# Antibody replacements against the GlcG protein

The target is the GlcG protein from an unclassified Nocardioides.

Target sequence: MLDSGGHLIVAERSDASPIGRFEIARGKAYGALALGMNSRAIMERSEVQPQFVASATAALDGRVIPVPGGVLLDDRNGRLVGAVGVSGDTSDNDESVAMEAIAAVGFIPRGAGT

Starting antibody Fv, numbered sequentially along each chain: VH: QVQLQESGPGLVAPSQSLSITCTVSGFSLTKSAVNWVRQPPGKGLEWLGMIFKGGTTQYNSALKSRLSISKDNSKSQVFLKMNSLHTDDTARYYCARHGSYSSFYWGQGTTLTVSS VL: DIVLTQSPASLSASVGETVTITCRASGNIYNYFAWYQQKQGKSPQLLVYSASNLADGVPSRFSGSGSGTQYSLKINSLQPEDFGSYYCQHGQYFPLTFGGGTKLEIK

Predicted complex (target, then binder):
Amino acid sequence: MLDSGGHLIVAERSDASPIGRFEIARGKAYGALALGMNSRAIMERSEVQPQFVASATAALDGRVIPVPGGVLLDDRNGRLVGAVGVSGDTSDNDESVAMEAIAAVGFIPRGAGT
Amino acid sequence: QVQLQESGPGLVAPSQSLSITCTVSGFSLTKSAVNWVRQPPGKGLEWLGMIFKGGTTQYNSALKSRLSISKDNSKSQVFLKMNSLHTDDTARYYCARHGSYSSFYWGQGTTLTVSS
Amino acid sequence: DIVLTQSPASLSASVGETVTITCRASGNIYNYFAWYQQKQGKSPQLLVYSASNLADGVPSRFSGSGSGTQYSLKINSLQPEDFGSYYCQHGQYFPLTFGGGTKLEIK
């Protein structure tokens, strides 16, 4: 989980996780913050504007993972407070887990329960 | 083929409780959220609430005191319960699969009439 | 709550005409936005998701556009089967909300 400035707040990893899963999860969250959209939307943008997403990824030192599982979160007033990145399952499941976790603690996930 | 089928009592007296069952097929309740929406006759759509794949719920705050959403993953069923019914609760009730970008795939709907 | 102001509330048009329906959100909803068609006595059917993506099986004469707080549904060359009601929906903030609807009728 990252704050609105892209700083790590918390990371959790299972003992059986392959190496690099934290960097993938962090990249999903970081890219979402930097581009102002969930990593699913970044994936869809890369399908129509691959040069933009590639250039943005390079400018952000590779910290963009353009697949589902990076979810922006707002407070109840609509203010951006951070992002959650999840890795370790299918990208759709990763996204769904992130959205439910955000909602369960009283924040608003972008995409409201995908 | 994604399908959702609502079933409910049809007619209920004021002050009593509603229970509607949504039976789903073509997707798993362990992988998708489900929404409840109602539509009064000749009027627009009102979101009632939803249940996430893991069982977390969100309710429309205007109705939250009277609503309960639950599910049984093994039976592929989602349940809507509403207490203290009023004639204004007369509507067609829908369940809907929560799709990408919060788009909805709707069930057939079931009509509830609240009348003496 | 996000309020969706949908206009017009009612619209008459002839087969072959082009119509546009608009929907304004009271706050940014980041393209978590859909359009639905509802025929009388039927459930809503998804037309457009993510503001501009056509759902499977939707004819190409339908198009969605917009971002931020301003969204539109355009129907080119109206067909007899296009008459009915249209609703916009946002899916960003709880509660999820719908526009007031547009009834599209034969002129």
């Amino acid at each position: 989980m990252l704050d609105s400035g892209g700083h790590l707040i918390v990371a959790e990893r299972s003992d059986a996780s392959p190496i690099g899963r934290f960097e993938i999860a962090r990249g999903k969250a970081y890219g979402a913050l930097a581009l102002g959209m969930n990593s699913r939307a970044i994936m869809e943008r890369s399908e129509v504007q691959p040069q933009f997403v590639a250039s943005a990824t390079a400018a952000l030192d590779g910290r963009v993972i353009p697949v589902p599982g990076g979810v922006l979160l707002d407070d109840r007033n609509g203010r951006l407070v951070g992002a959650v990145g999840v890795s370790g399952d299918t990208s759709d499941n990763d996204e769904s887990v992130a959205m439910e976790a955000i909602a369960a603690v009283g924040f608003i996930p972008r995409g409201a329960g995908t | 083929q994604v399908q959702l089928q609502e079933s409910g009592p049809g007619l209920v007296a004021p002050s009593q409780s509603l229970s509607i069952t949504c039976t789903v097929s073509g997707f798993s309740l362990t992988k998708s959220a489900v929404n409840w929406v109602r539509q009064p006759p000749g009027k627009g759509l009102e979101w009632l609430g939803m249940i996430f794949k893991g069982g977390t719920t969100q309710y429309n705050s205007a109705l939250k005191s009277r609503l309960s959403i639950s599910k049984d993953n093994s039976k592929s069923q989602v349940f809507l319960k509403m207490n203290s019914l009023h004639t204004d609760d007369t509507a067609r009730y829908y369940c809907a699969r929560h799709g990408s970008y919060s788009s909805f795939y709707w069930g057939q709907g079931t009509t509830l009439t609240v009348s003496s | 709550d996000i309020v969706l102001t949908q206009s017009p509330a009612s619209l008459s048009a002839s087969v072959g005409e082009t119509v546009t329906i608009t929907c304004r959100a009271s706050g940014n909803i980041y393209n978590y936005f859909a359009w639905y068609q509802q025929k009388q006595g039927k459930s809503p059917q998804l037309l457009v998701y993510s503001a501009s993506n056509l759902a499977d099986g939707v004819p190409s004469r339908f198009s969605g556009s917009g971002s931020g707080t301003q969204y539109s549904l355009k129907i080119n060359s109206l067909q007899p089967e296009d008459f009915g009601s249209y609703y916009c929906q946002h899916g960003q903030y709880f509660p999820l909300t719908f526009g007031g609807g547009t009834k599209l009728e034969i002129k």

All structures and binding outcomes here are predictions, untested by experiment.

## Step 1: heavy T56S

What do you predict heavy T56S does to target engagement?

Result: Much weaker engagement is expected. Heavy Thr56, in CDR-H2, hydrogen-bonds to target Glu100 through backbone and side chain, and rests against Glu100 and Ala104. With serine, no reliable complex is predicted. The hydroxyl remains, so the missing methyl group may matter for packing or loop shape. Threonine stays.

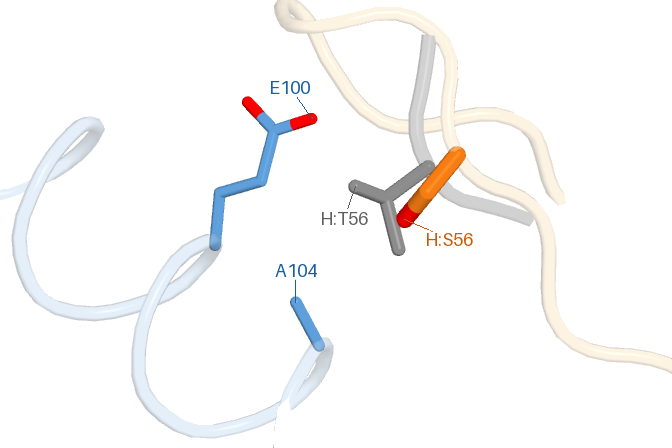
Heavy T56S, old side chain gray and new orange, with target Glu100 and Ala104 in blue. These views use one predicted model apiece and draw its polar contacts as dashes; the text counts only contacts that most of the models share.

## Step 2: heavy T56H

Could heavy T56H boost binding?

Result: No, it is predicted to reduce binding sharply. The antibody has no dependable placement on the target. A histidine ring probably fits poorly where compact threonine meets the target helix at Glu100 and Ala104. The starting design stands.

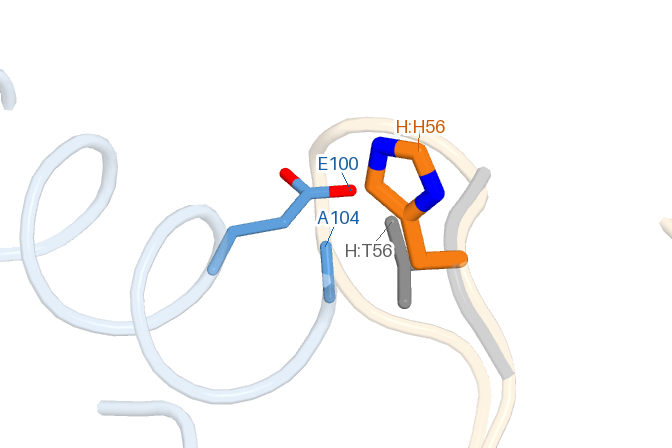
Heavy T56H beside target Glu100 and Ala104.

## Step 3: heavy T56D, light Y93N and light F94Y

Should you worry that these replacements might wreck binding?

Result: Yes, binding is predicted to worsen greatly, and no convincing complex forms. Heavy Asp56 may repel target Glu100. In CDR-L3, light Asn93 gives up a tyrosine that hydrogen-bonds to target Asp74 and lies against Gly78 and Ile108, while light Tyr94 adds a hydroxyl to the ring contacting target Ala112. Any could be responsible, and none is kept.

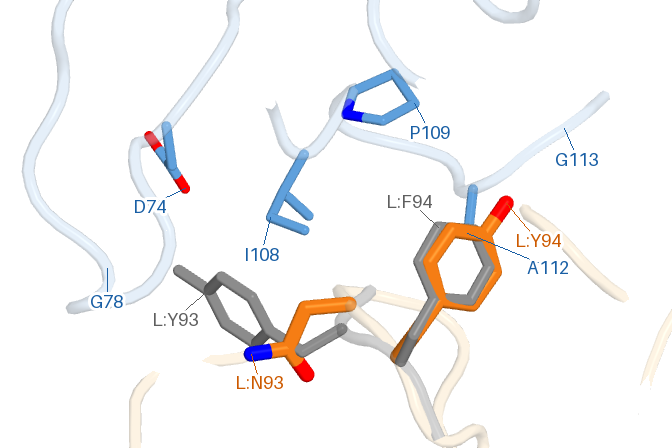
Light Y93N and F94Y near target Asp74, Gly78, Ile108 and Ala112.

## Step 4: light Q92R

Up, down or flat: how does light Q92R affect binding?

Result: Far down, in the prediction. Light Gln92 leans on target Arg110 and hydrogen-bonds to the Gly111 backbone. Arginine leaves the binding geometry uncertain, plausibly because it brings two positive charges together. Glutamine stays.

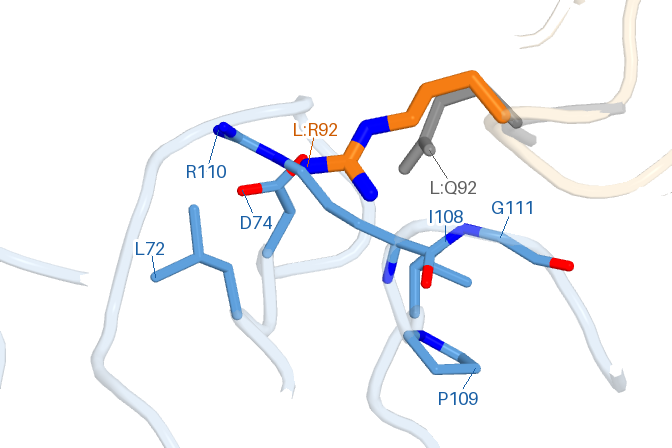
Light Q92R near target Pro109, Arg110 and Gly111.

## Step 5: heavy H98T

Does heavy H98T weaken or strengthen binding?

Result: It strengthens predicted binding. Heavy His98, in CDR-H3, hydrogen-bonds to the backbone of target Ala112 and contacts Gly113 and Thr114. Threonine bonds to the Gly113 backbone instead and still contacts Thr114, while light Gly91 gains a backbone hydrogen bond with target Ala112. The smaller residue may let the target's tail settle between the chains. This becomes the best design so far.

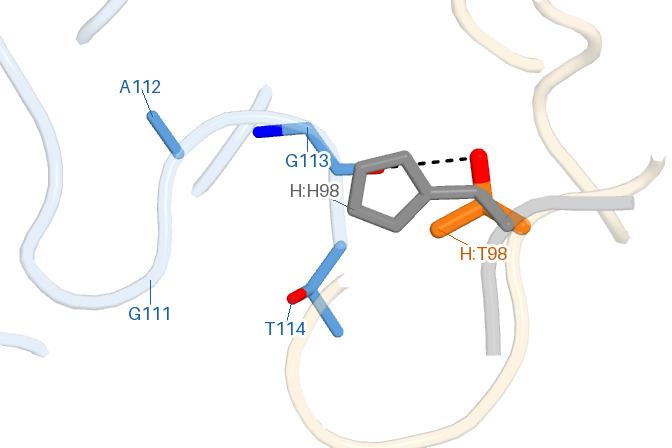
Heavy H98T beside target Gly111 through Thr114.

## Step 6: heavy Y101R and light Y30I

What consequence do you predict for target engagement?

Result: Far weaker engagement is predicted, with no trustworthy bound structure. Heavy Tyr101 lies against target Arg40 and Glu44 and hydrogen-bonds to the latter; light Tyr30, in CDR-L1, contacts target Arg110. Repulsion from Arg40 or the loss of either aromatic face could explain the drop. Both tyrosines stay.

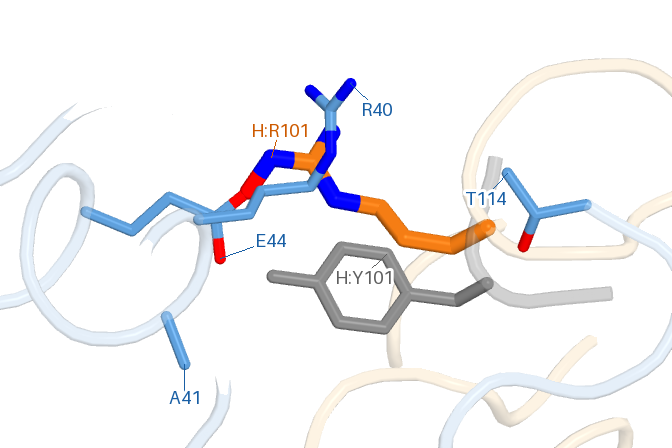
Heavy Y101R near target Arg40 and Glu44.

## Step 7: heavy F52I and heavy T98N

Could this pair boost binding?

Result: No, it is predicted to reduce binding severely, and the model cannot settle on a complex. Heavy Phe52 covers target Met99, Glu100 and Ala103, a patch isoleucine may not span. Heavy Asn98 may also disturb the fit at target Gly113 and Thr114. Neither is kept.

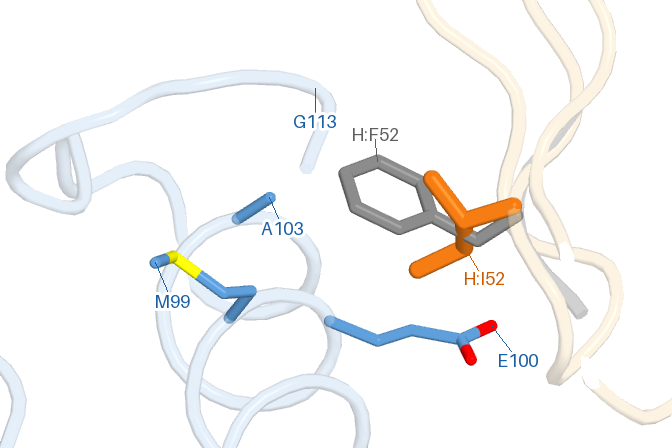
Heavy F52I near target Met99, Glu100 and Ala103.

## Step 8: light G91E

Is there reason to fear that light G91E harms binding?

Result: Yes, binding is predicted to worsen greatly. Light Gly91 pairs backbone to backbone with target Ala112, and with glutamate no reliable arrangement emerges. In this sequence background, a charged side chain may be hard to accommodate beside the target's tail. The replacement is set aside.

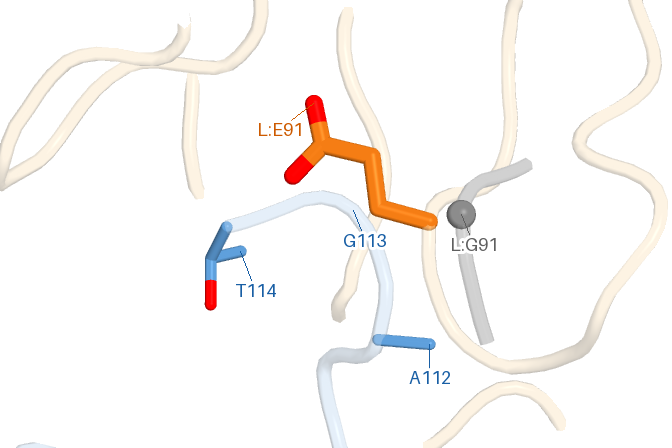
Light G91E beside target Ala112, Gly113 and Thr114.

## Step 9: heavy G54A, heavy T98I and light Y93R

Up, down or flat: where does binding go with this trio?

Result: Predicted to go far down, without a credible complex. Heavy Gly54 offers its backbone to target Glu100, heavy Thr98 bonds to target Gly113, and light Tyr93 meets target Asp74, Gly78 and Ile108. Lost flexibility, a lost hydroxyl or a lost ring could each contribute. The best design so far still carries only heavy H98T.

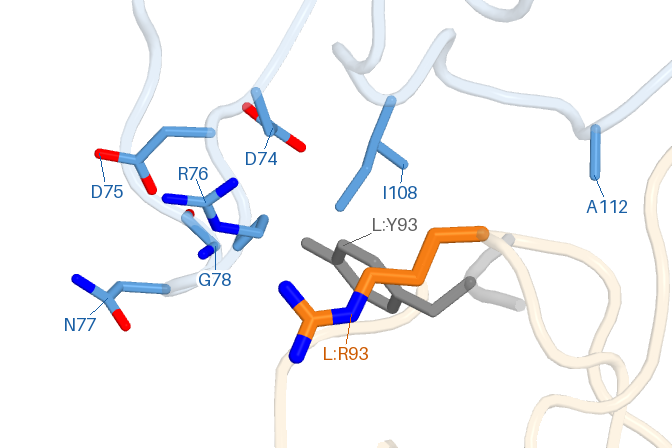
Light Y93R near target Asp74, Gly78 and Ile108.

## Step 10: heavy A33N and heavy G54F

Do these replacements weaken or strengthen binding?

Result: They strengthen modelled binding. Heavy Ala33, in CDR-H1, has no lasting target contact, whereas asparagine hydrogen-bonds to the backbone of target Thr114. Heavy Phe54 preserves the backbone bond to target Glu100 and adds packing against Ser96, Val97 and Glu100.

Together these gains seem to outweigh the lost contacts of heavy Met50 and Thr98 with target Gly113, and of heavy Tyr101 with target Arg40. Both replacements go forward.

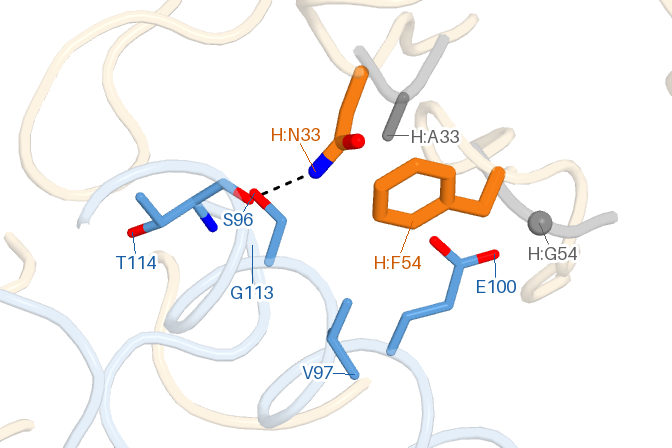
Heavy A33N and G54F with target Ser96, Val97, Glu100 and Thr114.

## Step 11: heavy F54G, light N53K and light G91E

What do you predict for target engagement with these three?

Result: Stronger engagement is expected. In CDR-L2, light Lys53 forms a salt bridge with target Glu44, where asparagine has no steady partner. Light Glu91 keeps glycine's backbone bond with target Gly113, adds one with Ala112, and fits against Gly113 and Thr114. Heavy Gly54 gives up the ring's packing but still bonds to target Glu100.

Elsewhere, heavy Tyr101 shifts its packing from target Glu44 to Arg40, light Tyr32 bonds to target Asn38, and heavy Asn33 and Thr98 loosen their hold on target Thr114. Light G91E fares badly alone in step 8, so it may depend on heavy Asn33 or light Lys53. All three replacements enter the best design so far.

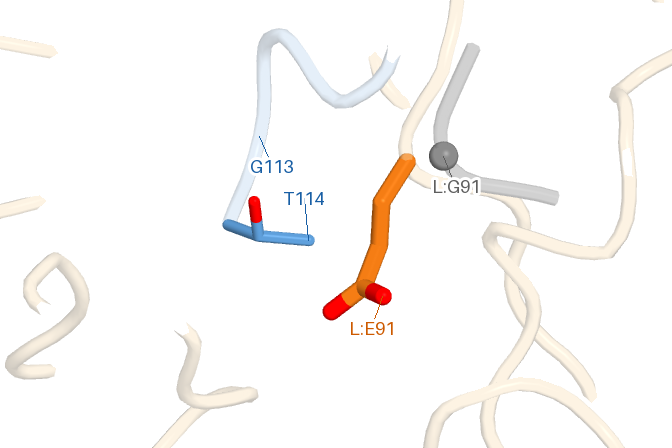
Light G91E beside target Gly113 and Thr114.

## Step 12: heavy F52L and light K53R

Should you worry about binding with this pair?

Result: Yes, it is predicted to worsen greatly. Heavy Leu52 loses phenylalanine's contacts with target Glu100 and Ala103, and the backbone bonds from heavy Gly54 and Gly55 to Glu100 vanish. Light Arg53 still touches target Glu44, but its salt bridge goes to Glu47. Either replacement might pull CDR-H2 off its helix, and neither is kept.

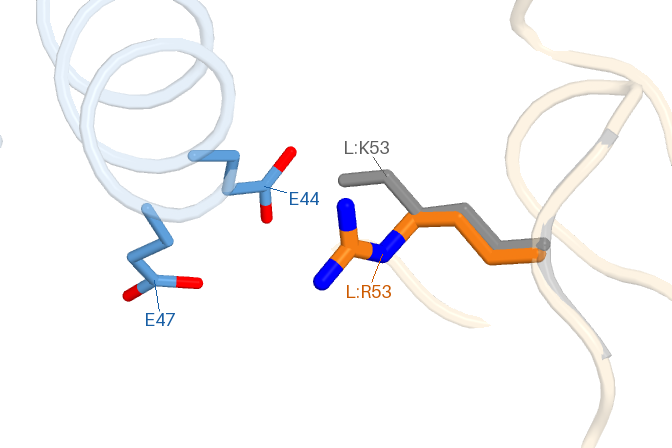
Light K53R with target Glu44 and Glu47.

## Step 13: heavy T98S, light E91G and light Q92Y

Up, down or flat: how does this variant affect binding?

Result: Down, as computed. Light Gly91 retains the backbone bonds but loses packing against target Gly113 and Thr114. Light Tyr92 still contacts target Arg110, trading glutamine's side-chain bonds to Pro109 and Gly111 for backbone bonds with Gly111 and Ala112. Heavy Ser98, like threonine, only grazes the tail. Other contacts both appear and disappear, so no single cause stands out. The variant is dropped.

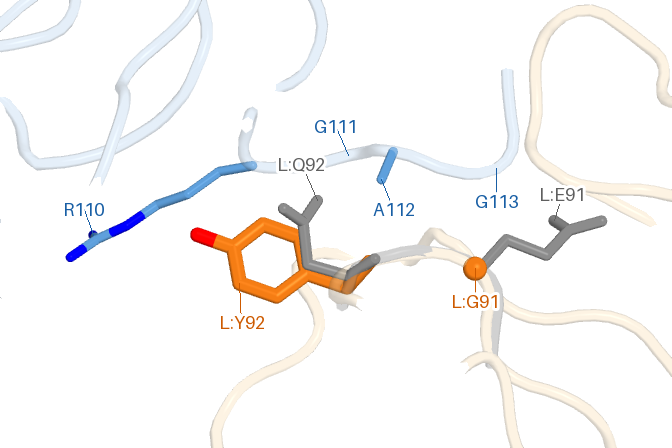
Light E91G and Q92Y along target Arg110 through Gly113.

## Step 14: heavy F52W, heavy T98V and light E91A

Could these replacements boost binding?

Result: No, they are expected to reduce it. Heavy Trp52 adds contact with target Met99, and heavy Val98 meets target Thr114. However, light Ala91 loses the bond with target Ala112 and the contact with Thr114, and heavy Gln58 loses its bond to the target's Ala103 backbone. The added nonpolar contact may not repay those losses. None is kept.

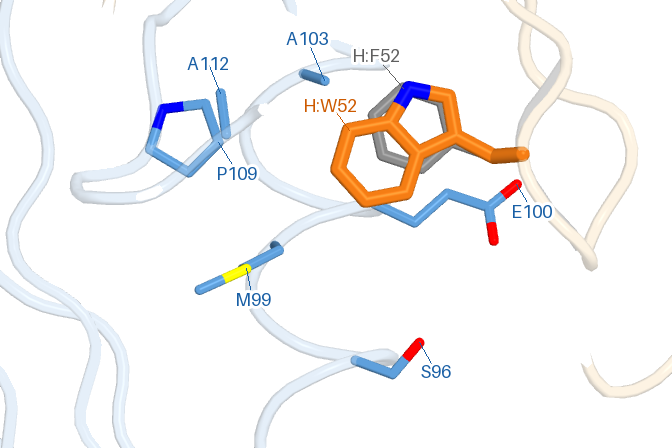
Heavy F52W near target Met99, Glu100 and Ala103.

## Step 15: heavy N33L and heavy G54E

Does this pair weaken or strengthen binding?

Result: It greatly weakens predicted binding, leaving no well-defined complex. Heavy Glu54 would put a negative charge beside target Glu100, a plausible source of repulsion. Heavy Asn33 only brushes target Thr114, though leucine there may contribute too. Both are discarded.

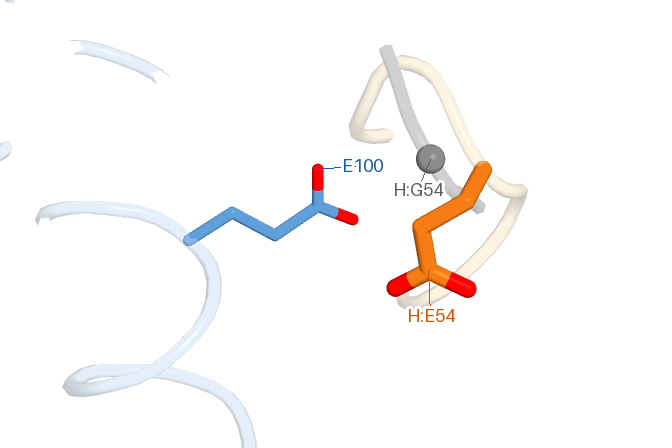
Heavy G54E beside target Glu100.

## Step 16: heavy G54I and light Y30L

What do you predict these replacements do to engagement?

Result: Much weaker engagement is predicted, with no reliable placement. Phenylalanine is tolerated at heavy position 54 in step 10, so isoleucine's branching near the backbone is a likelier problem than its size. Light Leu30 also removes the ring against target Arg110. The effects cannot be separated, and neither replacement is kept.

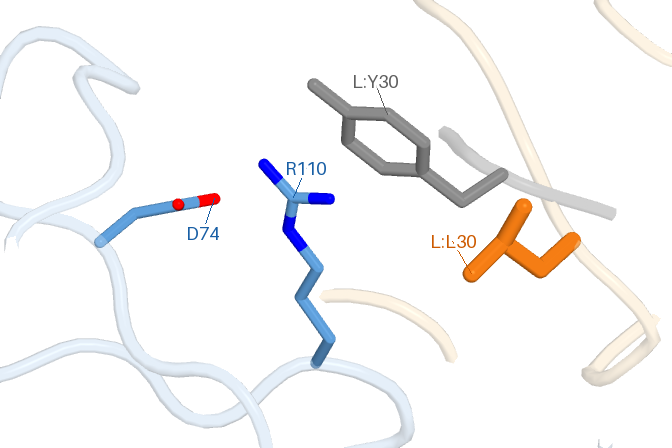
Light Y30L near target Asp74 and Arg110.

## The resulting design and what the target wants

The best design overall comes from step 11, with heavy A33N and H98T plus light N53K and G91E. Its predicted binding is far better than that of the start.

Final sequence: VH: QVQLQESGPGLVAPSQSLSITCTVSGFSLTKSNVNWVRQPPGKGLEWLGMIFKGGTTQYNSALKSRLSISKDNSKSQVFLKMNSLHTDDTARYYCARTGSYSSFYWGQGTTLTVSS VL: DIVLTQSPASLSASVGETVTITCRASGNIYNYFAWYQQKQGKSPQLLVYSASKLADGVPSRFSGSGSGTQYSLKINSLQPEDFGSYYCQHEQYFPLTFGGGTKLEIK

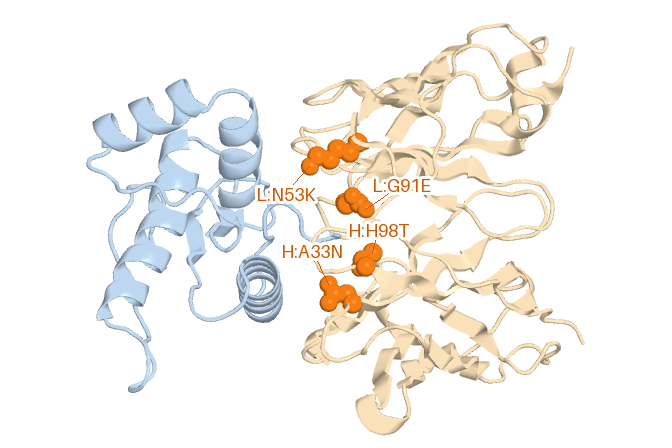
The final complex, target pale blue and binder pale orange, with side chains that differ from the start as orange spheres.

At the target helix around Glu100, the predictions favor phenylalanine at heavy 52, threonine at heavy 56, and backbone hydrogen bonds from heavy 54 through 56. Glycine or phenylalanine can serve at heavy 54.

Along the target's tail, Pro109 to Thr114, they favor polar partners for its backbone, including light Gln92, and threonine over histidine at heavy 98. Light Glu91 is favored only in combination, alongside heavy Asn33 and light Lys53, whose positive charge meets target Glu44. Tyrosines complete the interface: heavy Tyr101 at target Arg40 and Glu44, light Tyr30 and Tyr32 at target Arg110, and light Tyr93 at target Asp74 and Ile108.

The predictions argue most directly against serine or histidine at heavy 56 and arginine at light 92. Less certainly, because those replacements come in groups, they disfavor acidic residues near target Glu100 and the removal of aromatic rings at heavy 52 and 101 or light 30 and 93.